The target is a KTSC domain-containing protein from Actinomycetes, possibly a single domain of a longer chain. Its sequence: MRRRAVESSSVRSVGWSDGTLELEYVNGYVYQYLDVPQPTFAALMAASSIGAYVNEHIKPYYDFRES

The site ran from a helical segment through a short loop into a strand near the C-terminus. The starting binder was this nanobody: QVQLQESGGGLVQAGGSLTLSCAVSGLTSNTDRIGWFRQAPGKEREFVAAIYMSDGSTYYTDSVKGRFTISRDNAKNTVFLQMNSLKPEDTAVYYCAALLEFYDDDEGRRVGRHYWGQGTQVTVSS

Predicted structure:
Amino acid sequence: MRRRAVESSSVRSVGWSDGTLELEYVNGYVYQYLDVPQPTFAALMAASSIGAYVNEHIKPYYDFRES
Amino acid sequence: QVQLQESGGGLVQAGGSLTLSCAVSGLTSNTDRIGWFRQAPGKEREFVAAIYMSDGSTYYTDSVKGRFTISRDNAKNTVFLQMNSLKPEDTAVYYCAALLEFYDDDEGRRVGRHYWGQGTQVTVSS
């Protein structure tokens, strides 16, 4: 999956494909969040704080797997 | 396998209160947190509140802070959502959910999966 670099203290890059949201954290870990709607991905990319959005709107909602 | 059963939903007037209960069976040490989500008609399911099994810390979405309290009965594997100062916009089906984190042998990696109850309807009339 292709990821785009983002400006965040905790997240290095973000990608989305077919409902899978992929986050690369600055510590090198990569997590995949499952069944994430495209509007949620769009809102994450438009958020004033990507890290805050992830903690409030991604982590609580979606199943995940470590990549 | 963890199973969750919600109760306590119903019809209440604005400004009123309700307590939701979630009976949890099959609770394991792999359970990271138990929480509440809600889904209003025509909307996506949204996070409401969670309690972490490791230290009992709690988390709330902004729209319910100061009105809702999540708690746990230490002896009974029951999680509660006390809802005060209810508003018509709180009308939704409320779901209890547990996030389990474990190593999945078939996937060969660590996963986090939510296990969901069937939901209980809360209706707040104006």

Numbering is sequential along each chain and follows no antibody scheme. Initially, the binder's framework residues Phe37 and Phe47 lay against target Pro60 and Tyr61, while its CDR3 loop paired backbone to backbone with the target strand at Phe64 and Glu66. All structures and effects described here come from computational prediction of the interface, not from measurement.

## Round 1

R33T, L99Y and R113T together were predicted to be damaging. In the binder, Arg33 of CDR1 had hydrogen-bonded to the backbone of target Lys59, while Leu99 and Arg113 of CDR3 had rested against target Phe64 and Asp63, respectively. The variant could not be placed reliably, so no single replacement could be blamed.

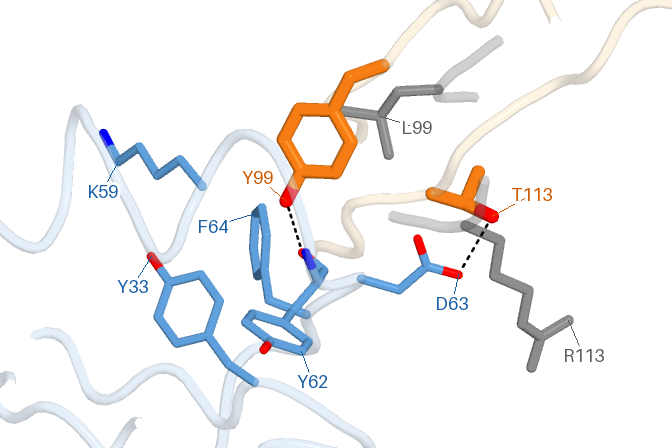
L99Y and R113T near target Lys59, Asp63 and Phe64, with old side chains gray, new ones orange and target residues blue. Here and below, any dashes link polar atoms that lie close in one sampled model; the text counts only contacts that most of the models share.

## Round 2

L99H, R109K and V111D, all in CDR3, came out behind the starting design in the prediction. Binder Arg109 and Val111 had both leaned on target Arg65. Putting polar groups in place of nonpolar Leu99 and Val111 may have cost packing, but the new geometry was uncertain.

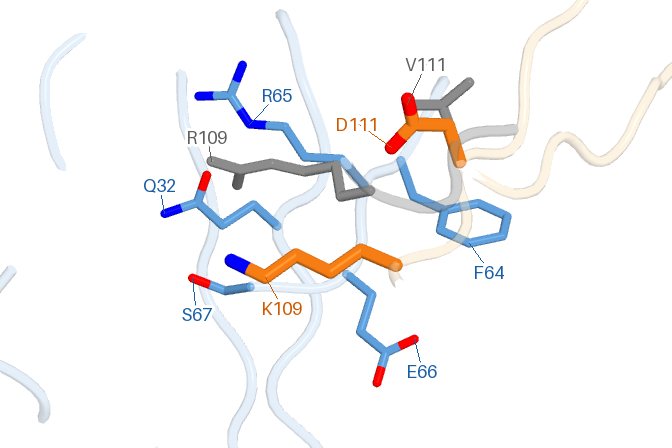
R109K and V111D beside target Phe64, Arg65 and Glu66.

## Round 3

R33K with R110T was predicted to be tolerated, with no clear gain, and was not kept. Binder Lys33 only grazed target Lys59 and Pro60, losing the arginine's hydrogen bond. In CDR3, Thr110 preserved the backbone pairing with target Glu66 and added hydrogen bonding and packing there. Loss and gain may have cancelled, or neither mattered much.

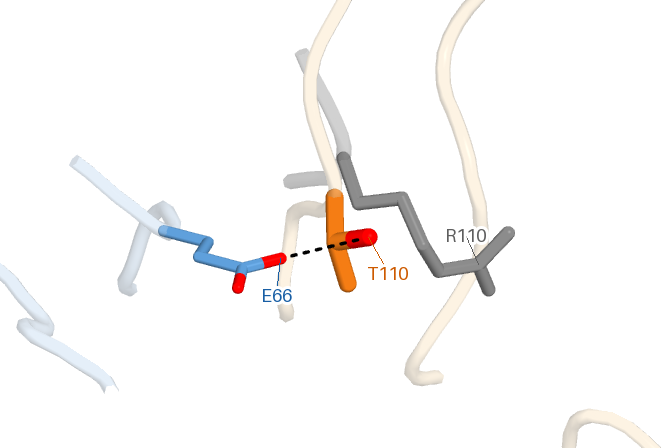
R110T beside target Glu66.

## Round 4

L99F with G112I gave a poorer predicted binder. Binder Leu99 had touched target Phe64, and Gly112 had paired with that residue's backbone. A branched side chain in place of glycine might obstruct so close an approach, although no dependable complex emerged to confirm this.

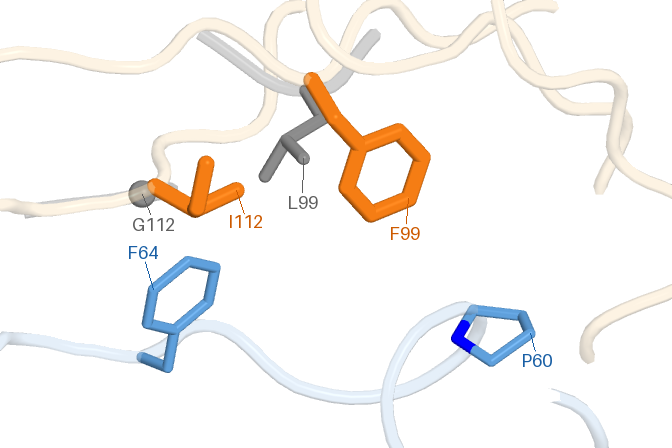
G112I and L99F near target Pro60 and Phe64.

## Round 5

R113H left predicted affinity essentially unchanged and was not carried forward. The histidine still lay against target Asp63 and now hydrogen-bonded to it. Nearby, binder Arg109 shifted from target Arg65 to Glu66, and binder Arg110 bonded to target Tyr31. Binder Asp62, however, approached the similarly charged target Glu56, possibly offsetting these gains.

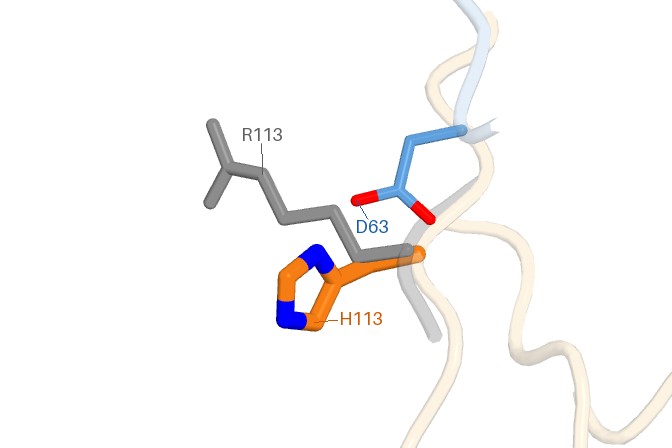
R113H beside target Asp63.

## Round 6

L99I with R109M was predicted to diminish binding. Isoleucine moved the branch point of the side chain that had met target Phe64, and methionine removed a positive charge next to target Arg65. Any relief of repulsion was apparently insufficient, and the binder found no convincing position.

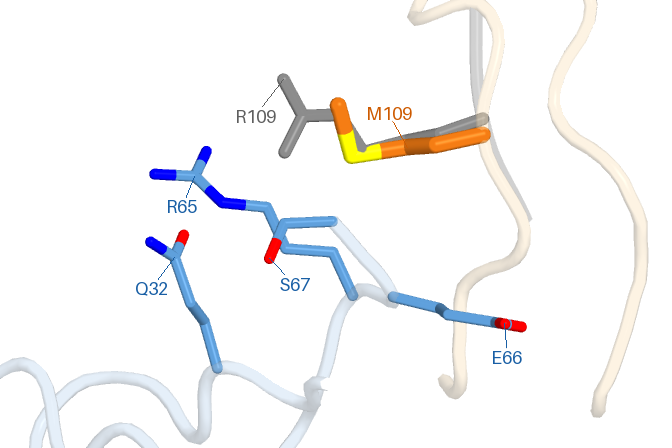
R109M near target Arg65, Glu66 and Ser67.

## Round 7

With L99S, E101Y and R109F, predicted affinity was lower than for the starting design. Binder Leu99 and Glu101 had both contacted target Phe64, and Arg109 had lain along target Arg65. Serine offers an aromatic ring little surface, but without a trustworthy structure its effect could not be separated from those of the new aromatics.

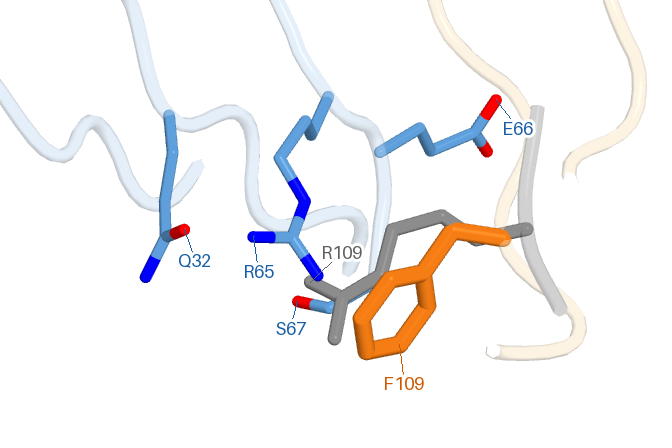
R109F near target Gln32, Arg65 and Glu66.

## Round 8

N30S was predicted to be advantageous and gave the new best design so far. Neither asparagine nor serine at this CDR1 position touched the target consistently, so the contacts did not explain the improvement.

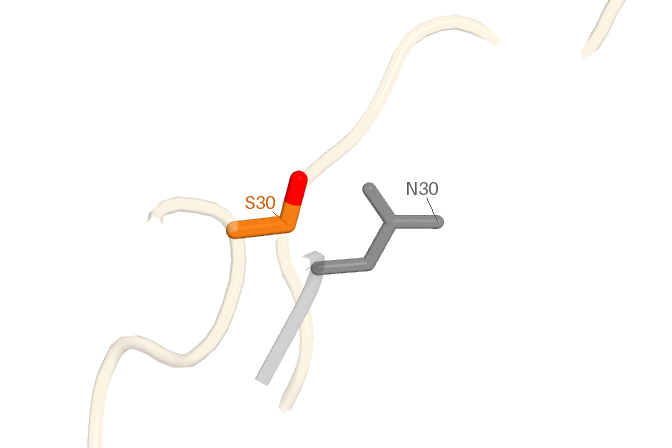
N30S, with no target residue near enough to be drawn.

## Round 9

Y59H with R109H came out far behind the N30S design in the prediction. Binder Tyr59, in CDR2, had only brushed target Asn55, whereas Arg109 had rested on target Arg65. Histidine shortens the reach at both positions, a possible cause, though the resulting arrangement was unresolved.

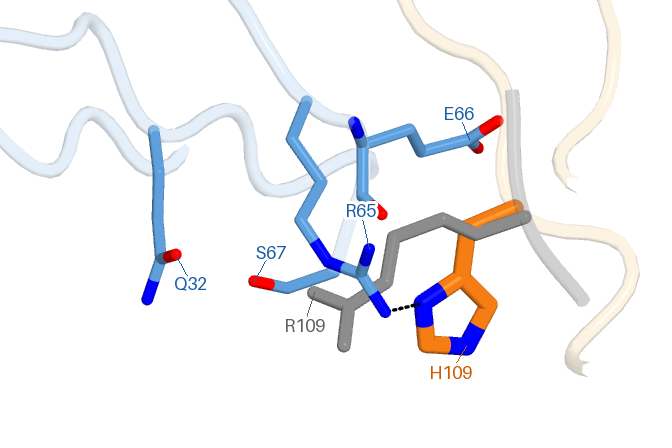
R109H near target Arg65, Glu66 and Ser67.

## Round 10

L99F with E101V was predicted to boost binding, and both replacements joined N30S. The new side chains sat against target Phe64, as the old ones had. Binder Arg110 also gained packing with target Glu66, and binder His114 with target Tyr61.

An aromatic ring and an uncharged valine plausibly gave Phe64 more hydrophobic surroundings, though neither was tested alone. Because L99F also appeared in round 4, that earlier loss more likely reflected G112I.

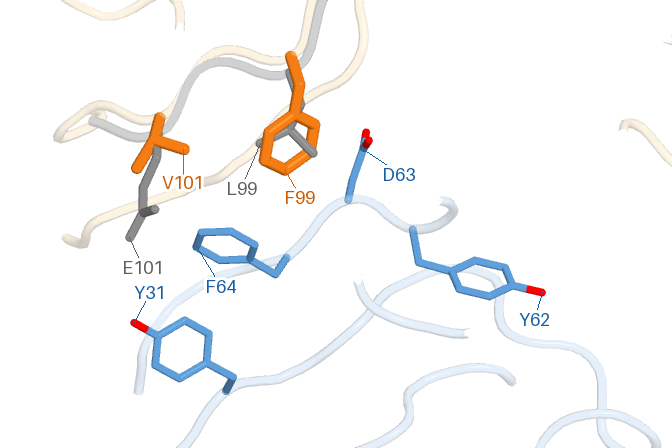
L99F and E101V near target Tyr62, Asp63 and Phe64.

## Round 11

R33S, F99L and R110Y made a better predicted binder, and all were carried forward. Ser33 gave up the hydrogen bond to the backbone of target Lys59, while neighbouring binder Asp32 formed a salt bridge with that lysine. Removing a long cationic side chain may have made room for this pairing.

The restored Leu99 touched target Lys59 and Phe64, so phenylalanine was not essential here. Tyr110 retained the backbone bond and packing with target Glu66, and binder Phe47 gained contact with target Glu56. The credit belonged to the combination.

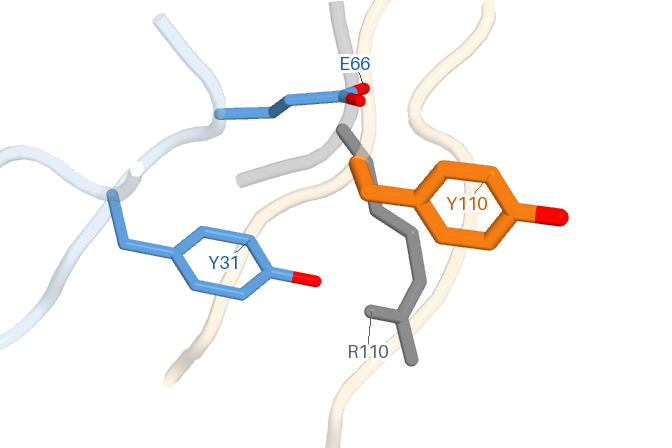
R110Y near target Tyr31 and Glu66.

## Round 12

D32E with H114F was predicted to be severely damaging relative to the round 11 design. Binder Asp32 had supplied the salt bridge. His114, in CDR3, had nestled against target Pro60 and Tyr62, hydrogen-bonding to Asp63 and the backbones of Lys59 and Pro60. A phenyl ring cannot make those bonds, and the longer glutamate might misalign the bridge, but no reliable structure distinguished these explanations.

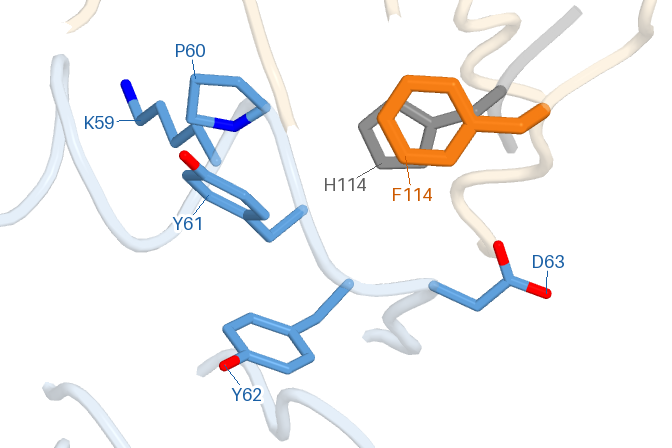
H114F beside the target stretch from Lys59 to Asp63.

## Round 13

L99Y with R109K gave much lower predicted affinity. Tyrosine added bulk and a hydroxyl where leucine had met target Lys59 and Phe64. Lysine kept the charge of binder Arg109 but lacked its broad guanidinium group, at a position that by now hydrogen-bonded to the backbone of target Glu66. With the binder's placement uncertain, either could have been responsible.

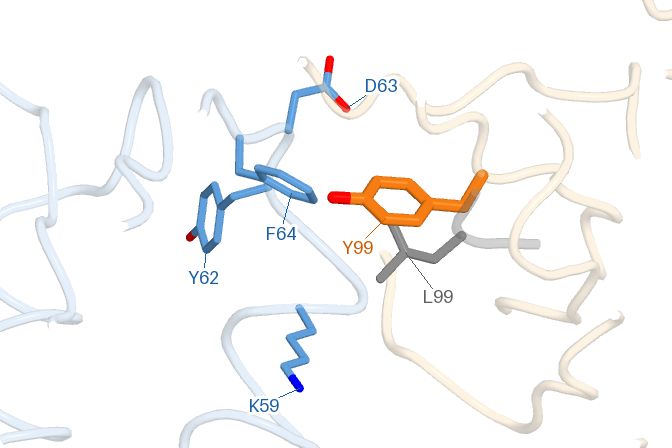
L99Y near target Lys59, Tyr62 and Phe64.

## Round 14

R109E alone was predicted to diminish binding sharply. An acid beside target Arg65 would seem to turn repulsion into attraction, yet no credible complex resulted. The binder's arginine had lain along target Arg65 and Glu66 and bonded to the latter's backbone. Those contacts probably outweighed the cost of neighbouring like charges.

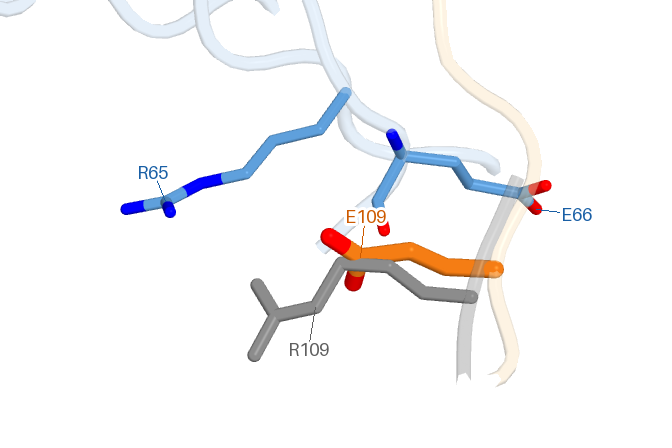
R109E beside target Arg65 and Glu66.

## Round 15

Y59L with Y110N produced a far poorer predicted binder. In the best design so far, binder Tyr59 covered target Ala52, Asn55 and Glu56 and hydrogen-bonded to Asn55. Leucine reached only Glu56. Binder Tyr52 also lost its hold on target Asn55, and binder Phe47 its contact with Glu56.

Asn110 kept the backbone pairing with target Glu66, trading packing for a further hydrogen bond. The broader losses along the helix suggested, without proving, that Y59L mattered more.

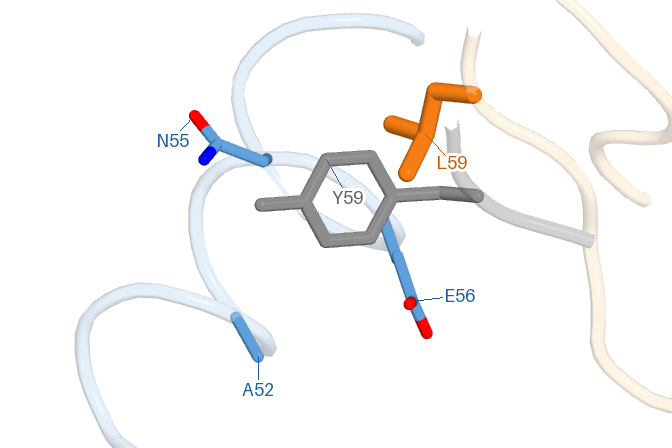
Y59L near target Ala52, Asn55 and Glu56.

## Round 16

H114Y came out far behind in the prediction. The histidine had fitted against the target from Lys59 to Asp63, and the variant had no well-defined placement. Tyrosine can hydrogen-bond, but its hydroxyl lies much farther out than histidine's nitrogens, so it probably could not reproduce that compact network.

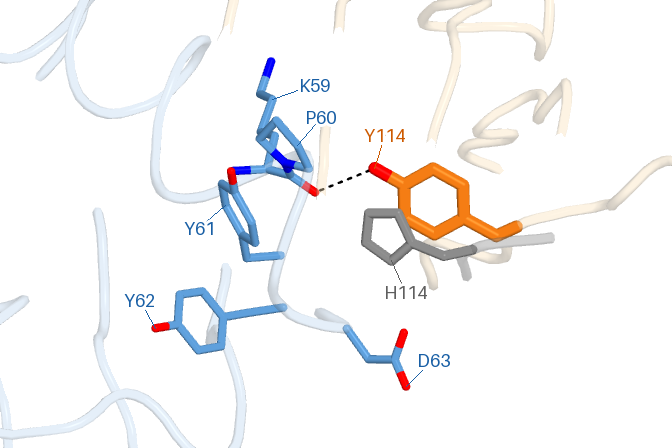
H114Y near target Lys59, Pro60, Tyr62 and Asp63.

## Round 17

R109N was predicted to be strongly damaging, and its new contacts could not be established. Neutral asparagine avoids repelling target Arg65, but is probably too short to lie along it and reach the backbone of target Glu66. As with glutamate, removing the like charge did not compensate for losing arginine.

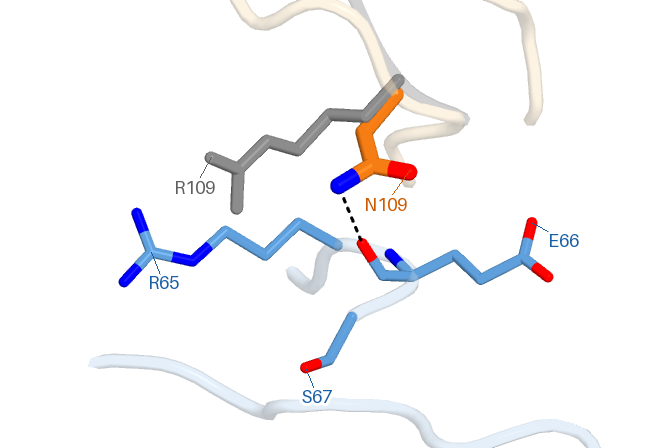
R109N near target Arg65, Glu66 and Ser67.

## What the predictions favor

The best design overall came from round 11. It carried N30S, R33S, E101V and R110Y and was a far better predicted binder than the start, with a confidently modelled interface. Its sequence: QVQLQESGGGLVQAGGSLTLSCAVSGLTSSTDSIGWFRQAPGKEREFVAAIYMSDGSTYYTDSVKGRFTISRDNAKNTVFLQMNSLKPEDTAVYYCAALLVFYDDDEGRYVGRHYWGQGTQVTVSS

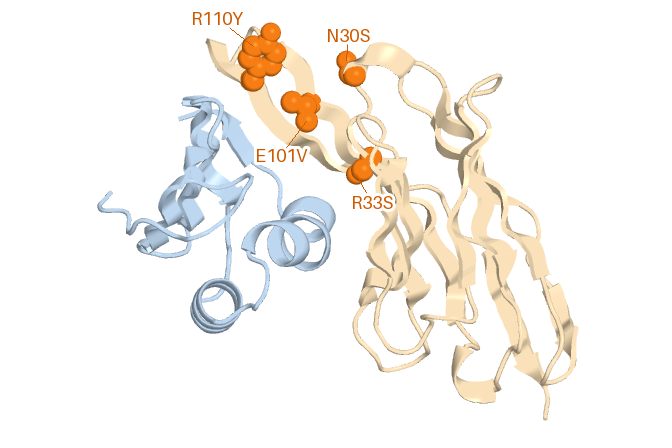
The final complex, with the target pale blue, the binder pale orange and side chains that differ from the start as orange spheres.

Along the target strand, the predictions favored CDR3 backbone pairing through binder positions 110 and 112. Position 110 maintained it with several side chains, whereas Gly112 seemed best left alone. Target Phe64 suited nonpolar partners, namely leucine or phenylalanine at binder position 99 and valine at 101. Binder Arg109 and Val111 covered target Arg65.

At the helix and loop, the favored binder presented aromatic surfaces through Phe37, Phe47, Tyr52 and Tyr59, together with a compact, hydrogen-bonding His114. Its Asp32, beside a small residue at 33, paired with target Lys59. Binder Ser30 was also favored, despite having no lasting contact.

The predictions argued most directly against enlarging binder His114 or replacing binder Arg109 on charge grounds alone. Polar residues at binder positions 99 and 111 and the loss of Tyr59 also appeared unfavorable, although that evidence came only from combined replacements.